Student: The target is an RNase III domain-containing protein from Methanomicrobiales, possibly just one domain of it: MRRWLDQLAAVADAIRVVRANVVPAIEADTGIPFSRPDLVILALFQPSTRNLFAEIGDHFRGTGACALSDADLERLAGLSDAAAALAWIGDAALKIGVLREIWNPDVRDAGLLTERRKRYESNANMARLCDRWHLYEHRIRLENDTAAGERDHLKGTLVESVYAILFLEGGLARVAEAVHLLRPQGIGE

The starting nanobody, numbered sequentially like the target, is: EVQLQASGGGFVQPGGSLRLSCAASGSNVRDYAIGWFRQAPGKEREFVSAIINVLITLSYYADSVKGRFTISRDNSKNTVYLQMNSLRAEDTATYYCAPLSDLPRLGDDGYWGQGTQVTVSS

Backbone model:
């Protein structure tokens, strides 16, 4: 009967769970509380939520039954796009942070830096940290996502968003302090 | 888990105003989507208003109350309010507040508790 209300309730509950479980899991690893934990919530918004807010906007336009402006509804419909943009910032910040960790004066071959950096930033390695923080299963979505593309790539994007938040809150120094969490596991460590 | 207690009901004349309170304990009210619902004798429970935090605060109203009722939240008092103005006889009901996550349980008579009675009559 009130499908959009049920969907809003599900989104609100997902937000509560992220705040209660995901944010503290990340903070336990980084050792520093987020000053803007709502950015972690933003990073987890998936494209399926776009239709919800668009449908609400279309349904209530001009009726007065929804106290939101058209601009507010457009902003809400764009949350998953904002999340993607956040990940782009994280991709850049993480590259610099990893290079800072792996470079030393004895590195004489840029190809060696490329090989070392790829081990940190591989989809498989990023997916391990994503899983440790439970980011993938706590994506804010309305239905199971059968998206094209690799699951590990999506998991990497979520991790990039976390490093974007670290960058925005504490600059490259904060990112660098957290790079150890991405050290490759397995052979040769 | 959040615990919610509705209060502030009473007897009021048509055209009058009343403010209901939904006090939260056990958790911060800002972390939950909170809805107001009402049930008149012999009628089904119906949605009245909701306040939801999805990075910004959203407020929703049933058509029957829009323009007359205002929902708000005071995080420092851990309370959601429903300001009811221009009250009419058809607003007479028991009013309840609940997390919207409990919508599947809203058909369960044992779930709703006592609520707060609003009576609009001459």
């Amino acid at each position: 009967m009130r499908r959009w209300l049920d969907q809003l309730a599900a989104v609100a509950d997902a937000i509560r769970v992220v705040r209660a479980n995901v944010v503290p899991a990340i903070e336990a690893d980084t050792g520093i509380p987020f000053s803007r934990p709502d950015l972690v919530i933003l990073a987890l918004f998936q494209p399926s939520t776009r239709n919800l807010f668009a449908e609400i906007g279309d349904h209530f336009r001009g009726t007065g039954a929804c106290a939101l402006s058209d601009a507010d509804l457009e902003r809400l419909a764009g949350l998953s796009d904002a999340a993607a943009a956040l990940a782009w910032i994280g991709d850049a910040a993480l590259k610099i942070g990893v290079l800072r960790e792996i470079w030393n004066p004895d590195v004489r071959d840029a190809g060696l830096l490329t090989e070392r950096r790829k081990r940190y930033e591989s989809n498989a390695n990023m997916a391990r940290l994503c899983d440790r923080w439970h980011l993938y299963e706590h994506r804010i979505r309305l239905e199971n996502d059968t998206a094209a593309g690799e699951r590990d790539h999506l998991k990497g994007t979520l991790v990039e968003s976390v490093y974007a938040i670290l960058f925005l809150e504490g600059g490259l120094a904060r990112v660098a302090e957290a790079v150890h969490l991405l050290r490759p596991q397995g052979i040769g460590e | 888990e959040v615990q919610l207690q509705a209060s502030g009901g009473g007897f009021v004349q048509p055209g009058g105003s009343l403010r209901l309170s939904c006090a939260a304990s056990g958790s911060n009210v800002r972390d939950y989507a909170i809805g107001w619902f009402r049930q008149a004798p012999g009628k089904e429970r119906e949605f009245v208003s909701a306040i939801i935090n999805v990075l910004i605060t959203l407020s929703y109203y049933a058509d029957s109350v829009k323009g007359r009722f205002t929902i708000s939240r005071d995080n420092s008092k851990n309370t959601v309010y429903l300001q009811m103005n221009s009250l009419r006889a058809e607003d007479t009901a028991t009013y309840y507040c609940a997390p919207l996550s409990d919508l599947p349980r809203l058909g369960d008579d044992g779930y709703w508790g006592q609520g707060t009675q609003v009576t609009v009559s001459s």

Tutor: Every structure and every effect on binding we discuss is a computed prediction, not a measurement.

Student: The first round is V54I, in the binder's CDR2, where valine rests against the target's I15, F53 and L76. Would it hurt the binder's grip?

Tutor: No, it is predicted to improve it, and becomes the reference, our best design so far. Isoleucine keeps those neighbors and also reaches V11 and F45, so its extra carbon probably fills a hydrophobic pocket more fully.

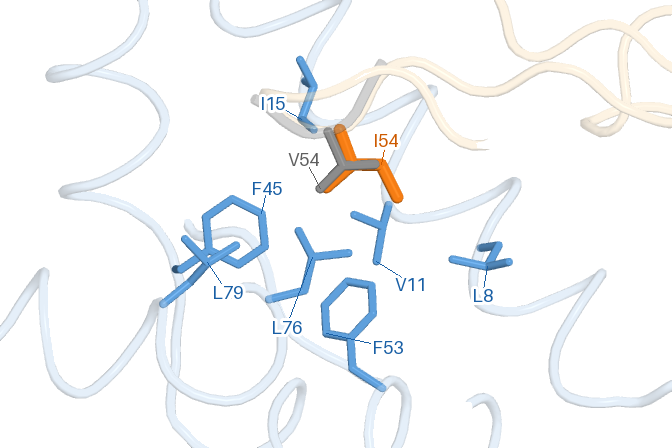
V54I near target V11, I15, F45, F53 and L76, with the old side chain gray, the new one orange and target residues blue. The close-ups each come from a single predicted structure, whose polar contacts are dashed; the text counts only contacts that most of the models share.

Student: Next door, the binder's L55 lies against target D38, I41, L42 and L79. Would L55T be an affinity-maturing change?

Tutor: No, predicted affinity erodes, and the reference stands. No reliable pose emerges, but threonine is probably too short and polar to cover this mostly hydrophobic patch.

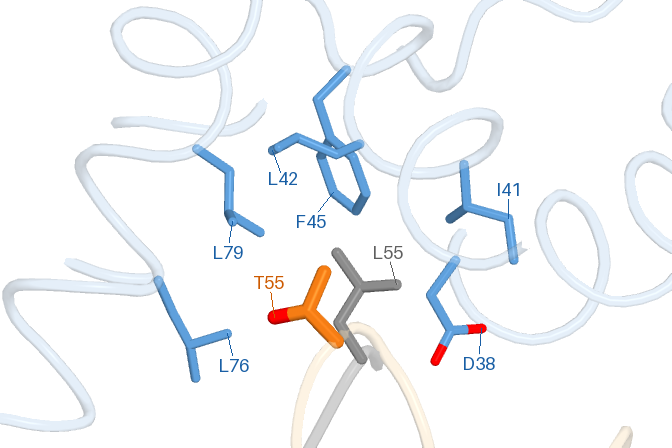
L55T with target D38, I41, L42 and L79.

Student: In the binder, A33 of CDR1 grazes target A12, and L106 of CDR3 touches target M1. What does A33I+L106I do to affinity?

Tutor: It sharply reduces predicted affinity, so neither substitution stays. The binder cannot be placed with confidence. Crowding at position 33 is plausible, but this pair cannot tell us which change is responsible.

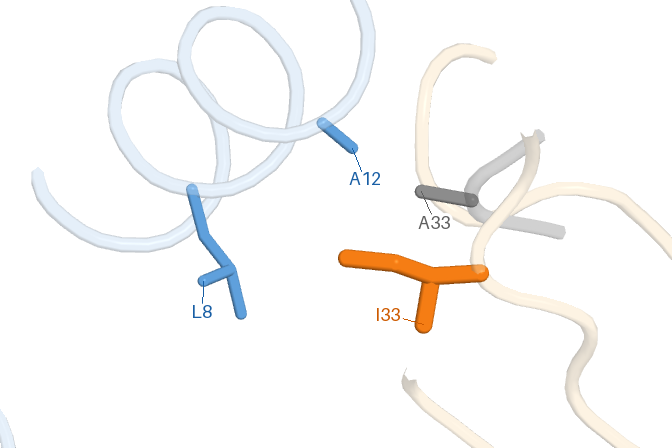
A33I with target L8 and A12.

Student: In CDR2, I52 contacts target L8, while S59 makes a backbone-to-backbone hydrogen bond with target A67. Is I52M+S59V a gain-of-binding variant?

Tutor: Yes, it gains predicted binding and becomes the reference. M52 still meets L8, and V59 packs against A67 in place of the hydrogen bond. Binder L58 loses target L76, and binder K66 loses its hydrogen bond to the backbone of target T63. Better nonpolar fit may outweigh those losses, though neither substitution can take the credit alone.

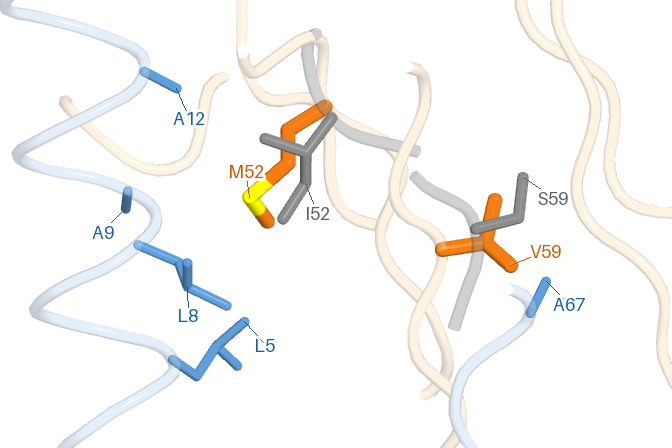
I52M+S59V with target L5, L8, A9, A12 and A67.

Student: D31 in CDR1 leans on target R16 and forms a salt bridge with R19. If we make D31A, do we lose affinity?

Tutor: Yes, predicted affinity falls steeply, and D31 stays. There is no trustworthy pose to inspect, but alanine removes the negative charge facing these arginines, which likely helps anchor the loop.

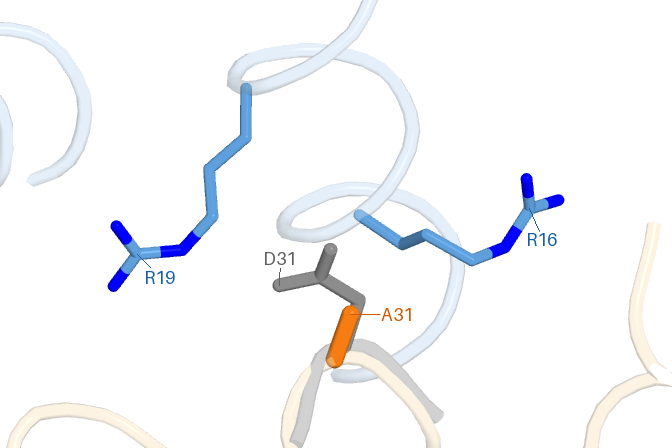
D31A with target R16 and R19.

Student: Would D31Q+V59A hurt the grip? It replaces that same salt-bridging aspartate, along with the binder valine resting on target A67.

Tutor: Yes, it is expected to weaken binding, so the reference holds. Q31 only brushes R16 and R19, and A59 only brushes target C66 and A67. Binder F47, I54 and L58 also lose contact with target M1, A12 and L8, respectively. Neutral glutamine cannot form a salt bridge, but the smaller residue at 59 may share the blame.

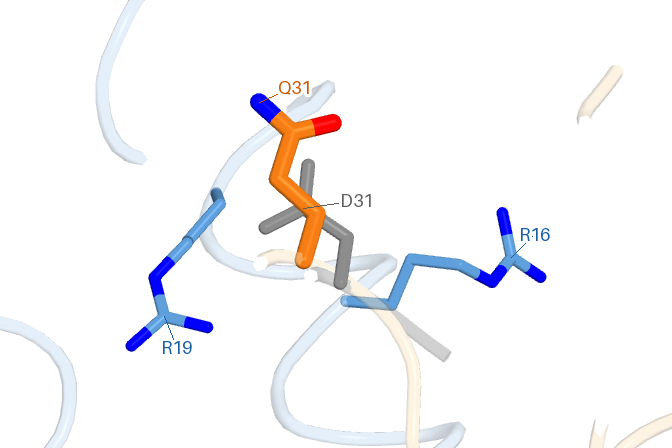
D31Q with target R16 and R19.

Student: S101 in CDR3 makes only glancing contact with target D13. Would S101D mature affinity?

Tutor: No, modelled affinity drops, and we keep serine. The new aspartate sits close to D13, and binder F47 loses target M1. Repulsion between the negative charges probably contributes, and the added bulk may too.

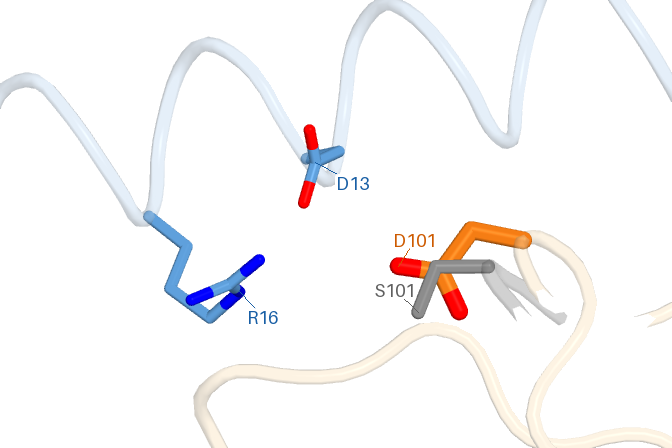
S101D with target D13 and R16.

Student: In the current reference, binder L55 touches target D38, I41 and L79. What does L55Y do to affinity?

Tutor: It raises predicted affinity greatly, giving a new reference. Tyrosine holds those contacts and adds L42 and F45, although binder F47 loses target M1 and binder I54 loses target I15. A broad aromatic ring seems to cover this patch better than leucine, which also fits the poor result with little threonine.

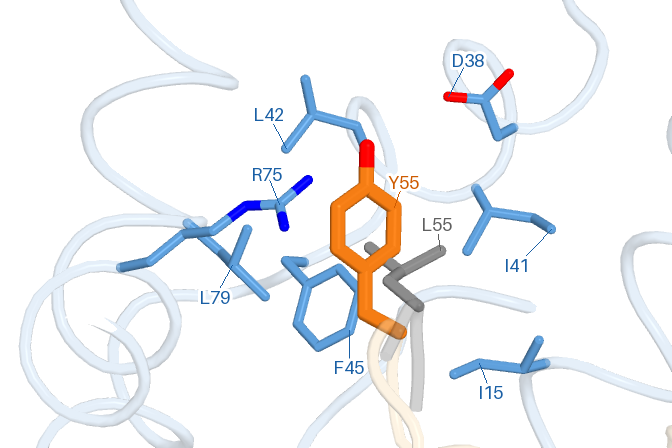
L55Y with target D38, I41, L42, F45 and L79.

Student: Back at the binder's A33, which just grazes target A12, should A33W count as a gain of binding?

Tutor: No, it loses a great deal of predicted binding and is dropped. No convincing pose forms. A lightly touching residue need not have free space beside it, and tryptophan may simply not fit.

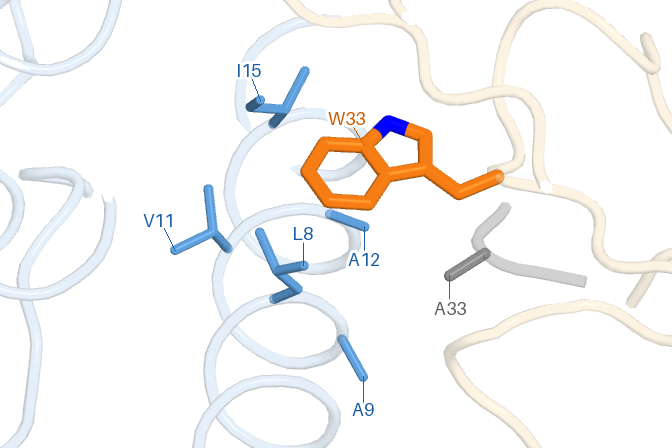
A33W with target L8, A9, V11, A12 and I15.

Student: Valine is a much smaller step from that alanine beside target A12. If we make A33V, do we lose affinity?

Tutor: Yes, computed affinity again falls heavily, with no dependable pose, so alanine remains. Even modest branching seems too much, whether it crowds the target's helix or disturbs the binder's own loops.

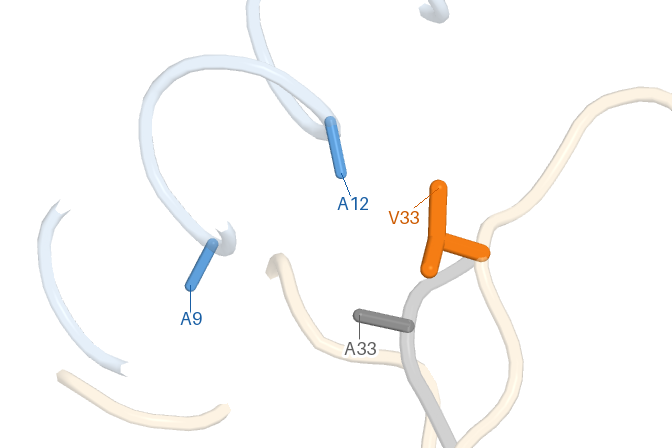
A33V with target A9 and A12.

Student: Binder Y55 covers target D38, I41, L42, F45 and L79, while G107 in CDR3 has no lasting target contact. Would Y55L+G107D hurt the grip?

Tutor: Yes, predicted binding weakens greatly, and the reference is unchanged. Leucine misses F45, D107 finds no steady partner, and binder I54 trades target L8 for I15. Losing the ring is the likely cause, given the earlier gain from L55Y, but G107D could contribute.

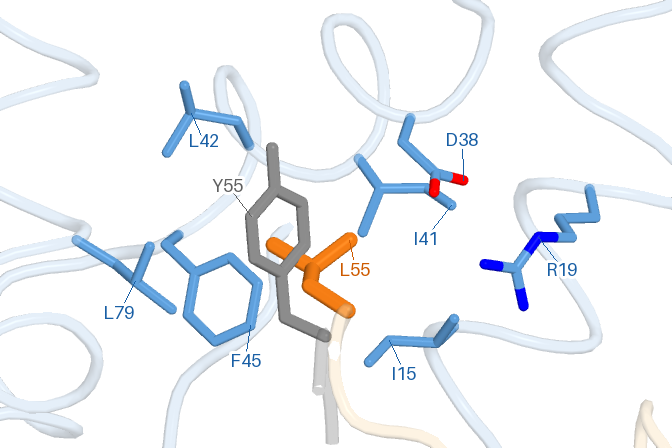
Y55L with target D38, I41, L42, F45 and L79.

Student: I56 in CDR2 nestles against target L68, D72 and L76. Would I56D be affinity-maturing?

Tutor: No, it erodes predicted affinity severely, so I56 stays. Aspartate makes no stable contact, and the binder shifts. Its R30 gains a backbone hydrogen bond to target R19, while its M52 and N53 engage target A12. However, binder I54 loses target L8 and V11, and binder Y55 loses target D38. A negative charge probably suits neither the leucines nor the acidic D72.

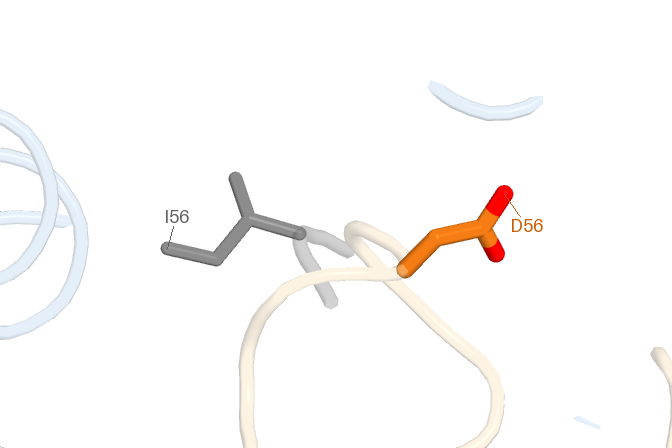
I56D with the old binder laid onto the new pose and no target residue close enough to draw.

Student: N53 in CDR2 skims target A12, I15 and R19, and L100 in CDR3 sits on target A9. What does N53W+L100V do to affinity?

Tutor: It leaves predicted affinity about the same, and the pair is not carried forward. W53 lies against target I15, R19, D38 and I41, V100 touches L5 and A9, and binder S101 gains a hydrogen bond to target D13. These added contacts do not explain the flat result, and the substitutions might offset each other.

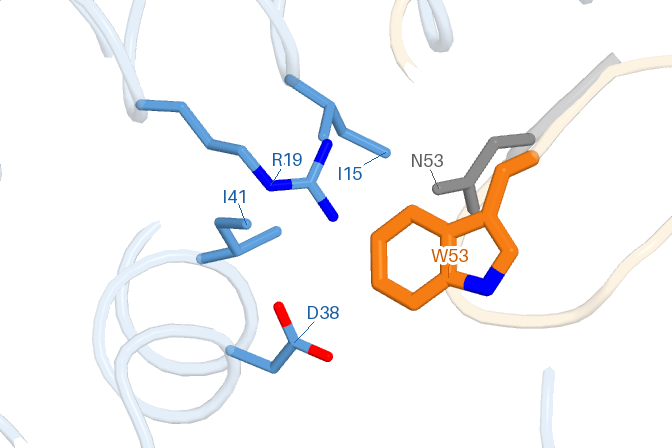
N53W with target I15, R19, D38 and I41.

Student: In this reference, binder S101 has no consistent contact with the target. Is S101Q a gain-of-binding variant?

Tutor: No, the predicted loss is large, so serine stays, even though glutamine reaches target D13. Since a neutral replacement also fares badly, charge cannot be the whole story here. The position may need a small side chain.

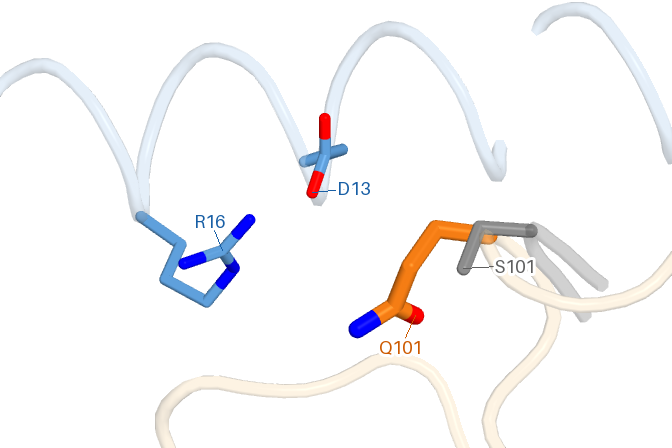
S101Q with target D13 and R16.

Student: If we make A33L, replacing the binder alanine that lightly touches target A12, do we lose affinity?

Tutor: Yes, predicted affinity drops sharply, no pose is credible, and the reference holds. Leucine branches farther from the backbone than valine, yet fares poorly too, so size is the likely problem. That would also account for the result with A33I+L106I.

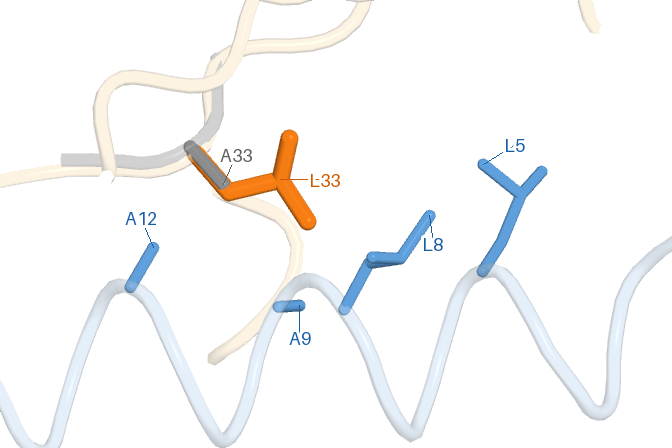
A33L laid onto the earlier design's pose, with target L5, L8, A9 and A12.

Student: P104 in CDR3 makes no persistent target contact. Would P104S hurt the grip?

Tutor: No, it is predicted to improve it, and becomes the reference. Serine has no steady contact either, but the neighboring binder L103 now packs against target L5. Removing proline's backbone constraint may let the loop settle more comfortably.

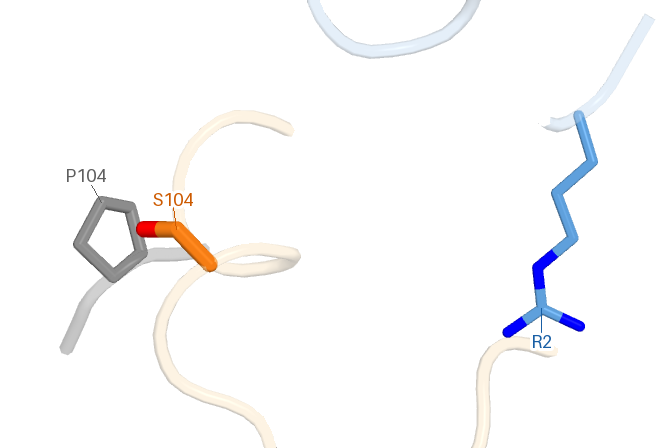
P104S with target R2.

Student: Binder I54 now sits against target L8, V11 and A12. Would I54W mature affinity?

Tutor: No, predicted affinity falls a long way, and we keep isoleucine. The pose shifts, with tryptophan against target I15, D38, I41, F45, L76 and L79. Binder M52, Y60 and L103 gain target A12, W4 and M1, respectively, but binder Y55 loses I41 and F45, and binder D31 no longer packs on R16. The pocket seems to accept a little growth, while a bulky ring intrudes on the tyrosine's site.

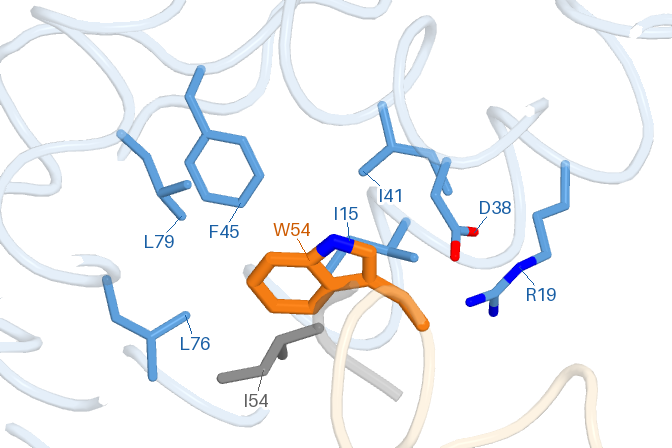
I54W with the old binder laid onto the new pose, near target I15, D38, I41, F45, L76 and L79.

Student: What does Y55L alone do to affinity, with the binder's tyrosine still covering target D38, I41, L42, F45 and L79?

Tutor: It reduces predicted affinity greatly, so tyrosine stays. Leucine again misses F45, binder I54 swaps target A12 for I15, and binder L103 loses target L5. The reversal is costly without G107D, supporting the idea that the ring's reach toward F45 matters.

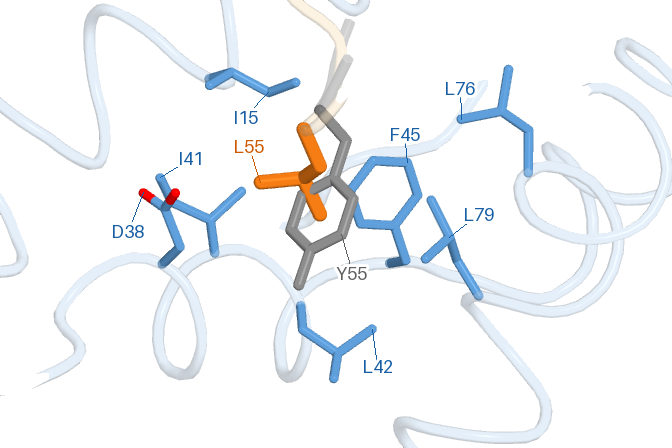
Y55L with target D38, I41, L42, F45 and L79.

Student: Which design comes out best overall?

Tutor: The one carrying I52M+V54I+L55Y+S59V+P104S, which has a confidently modelled interface and is predicted to bind far better than the start: EVQLQASGGGFVQPGGSLRLSCAASGSNVRDYAIGWFRQAPGKEREFVSAIMNIYITLVYYADSVKGRFTISRDNSKNTVYLQMNSLRAEDTATYYCAPLSDLSRLGDDGYWGQGTQVTVSS

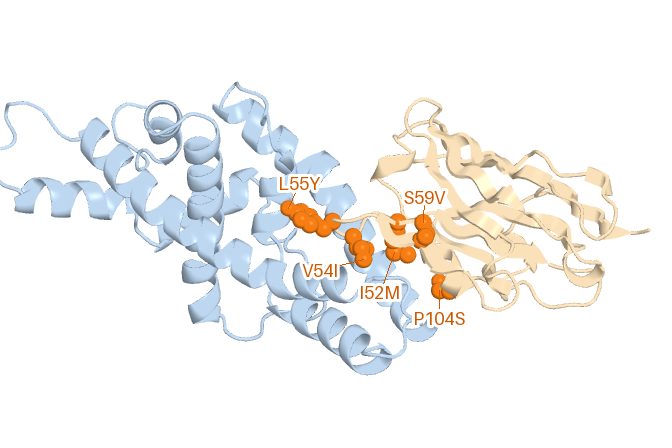
The final complex, with the target pale blue, the binder pale orange and side chains that differ from the start as orange spheres.

Student: So what does this target want from a binder?

Tutor: The predictions favor a largely hydrophobic CDR2 fitted against the target's helices. That means a medium aliphatic residue at binder position 54 against target L8, V11 and A12, tyrosine at 55 across D38, I41, L42, F45 and L79, and a nonpolar residue at 56 against L68 and L76. Binder M52 and V59 are favored as a pair.

Around that core, they favor a negative charge at binder position 31, facing target R16 and R19, alanine at 33, and serine at 101 and 104. The binder's Y32 adds packing on target R16, its L58 on A67 and L68, its L100 on A9, and its F47, Y60 and L103 on L5.

They argue against enlarging binder positions 33 or 101, forcing tryptophan into 54, shrinking 55, putting an acid at 56 or neutralizing 31. Extra contacts appear to help only when the side chain fits without displacing those that already carry the interface.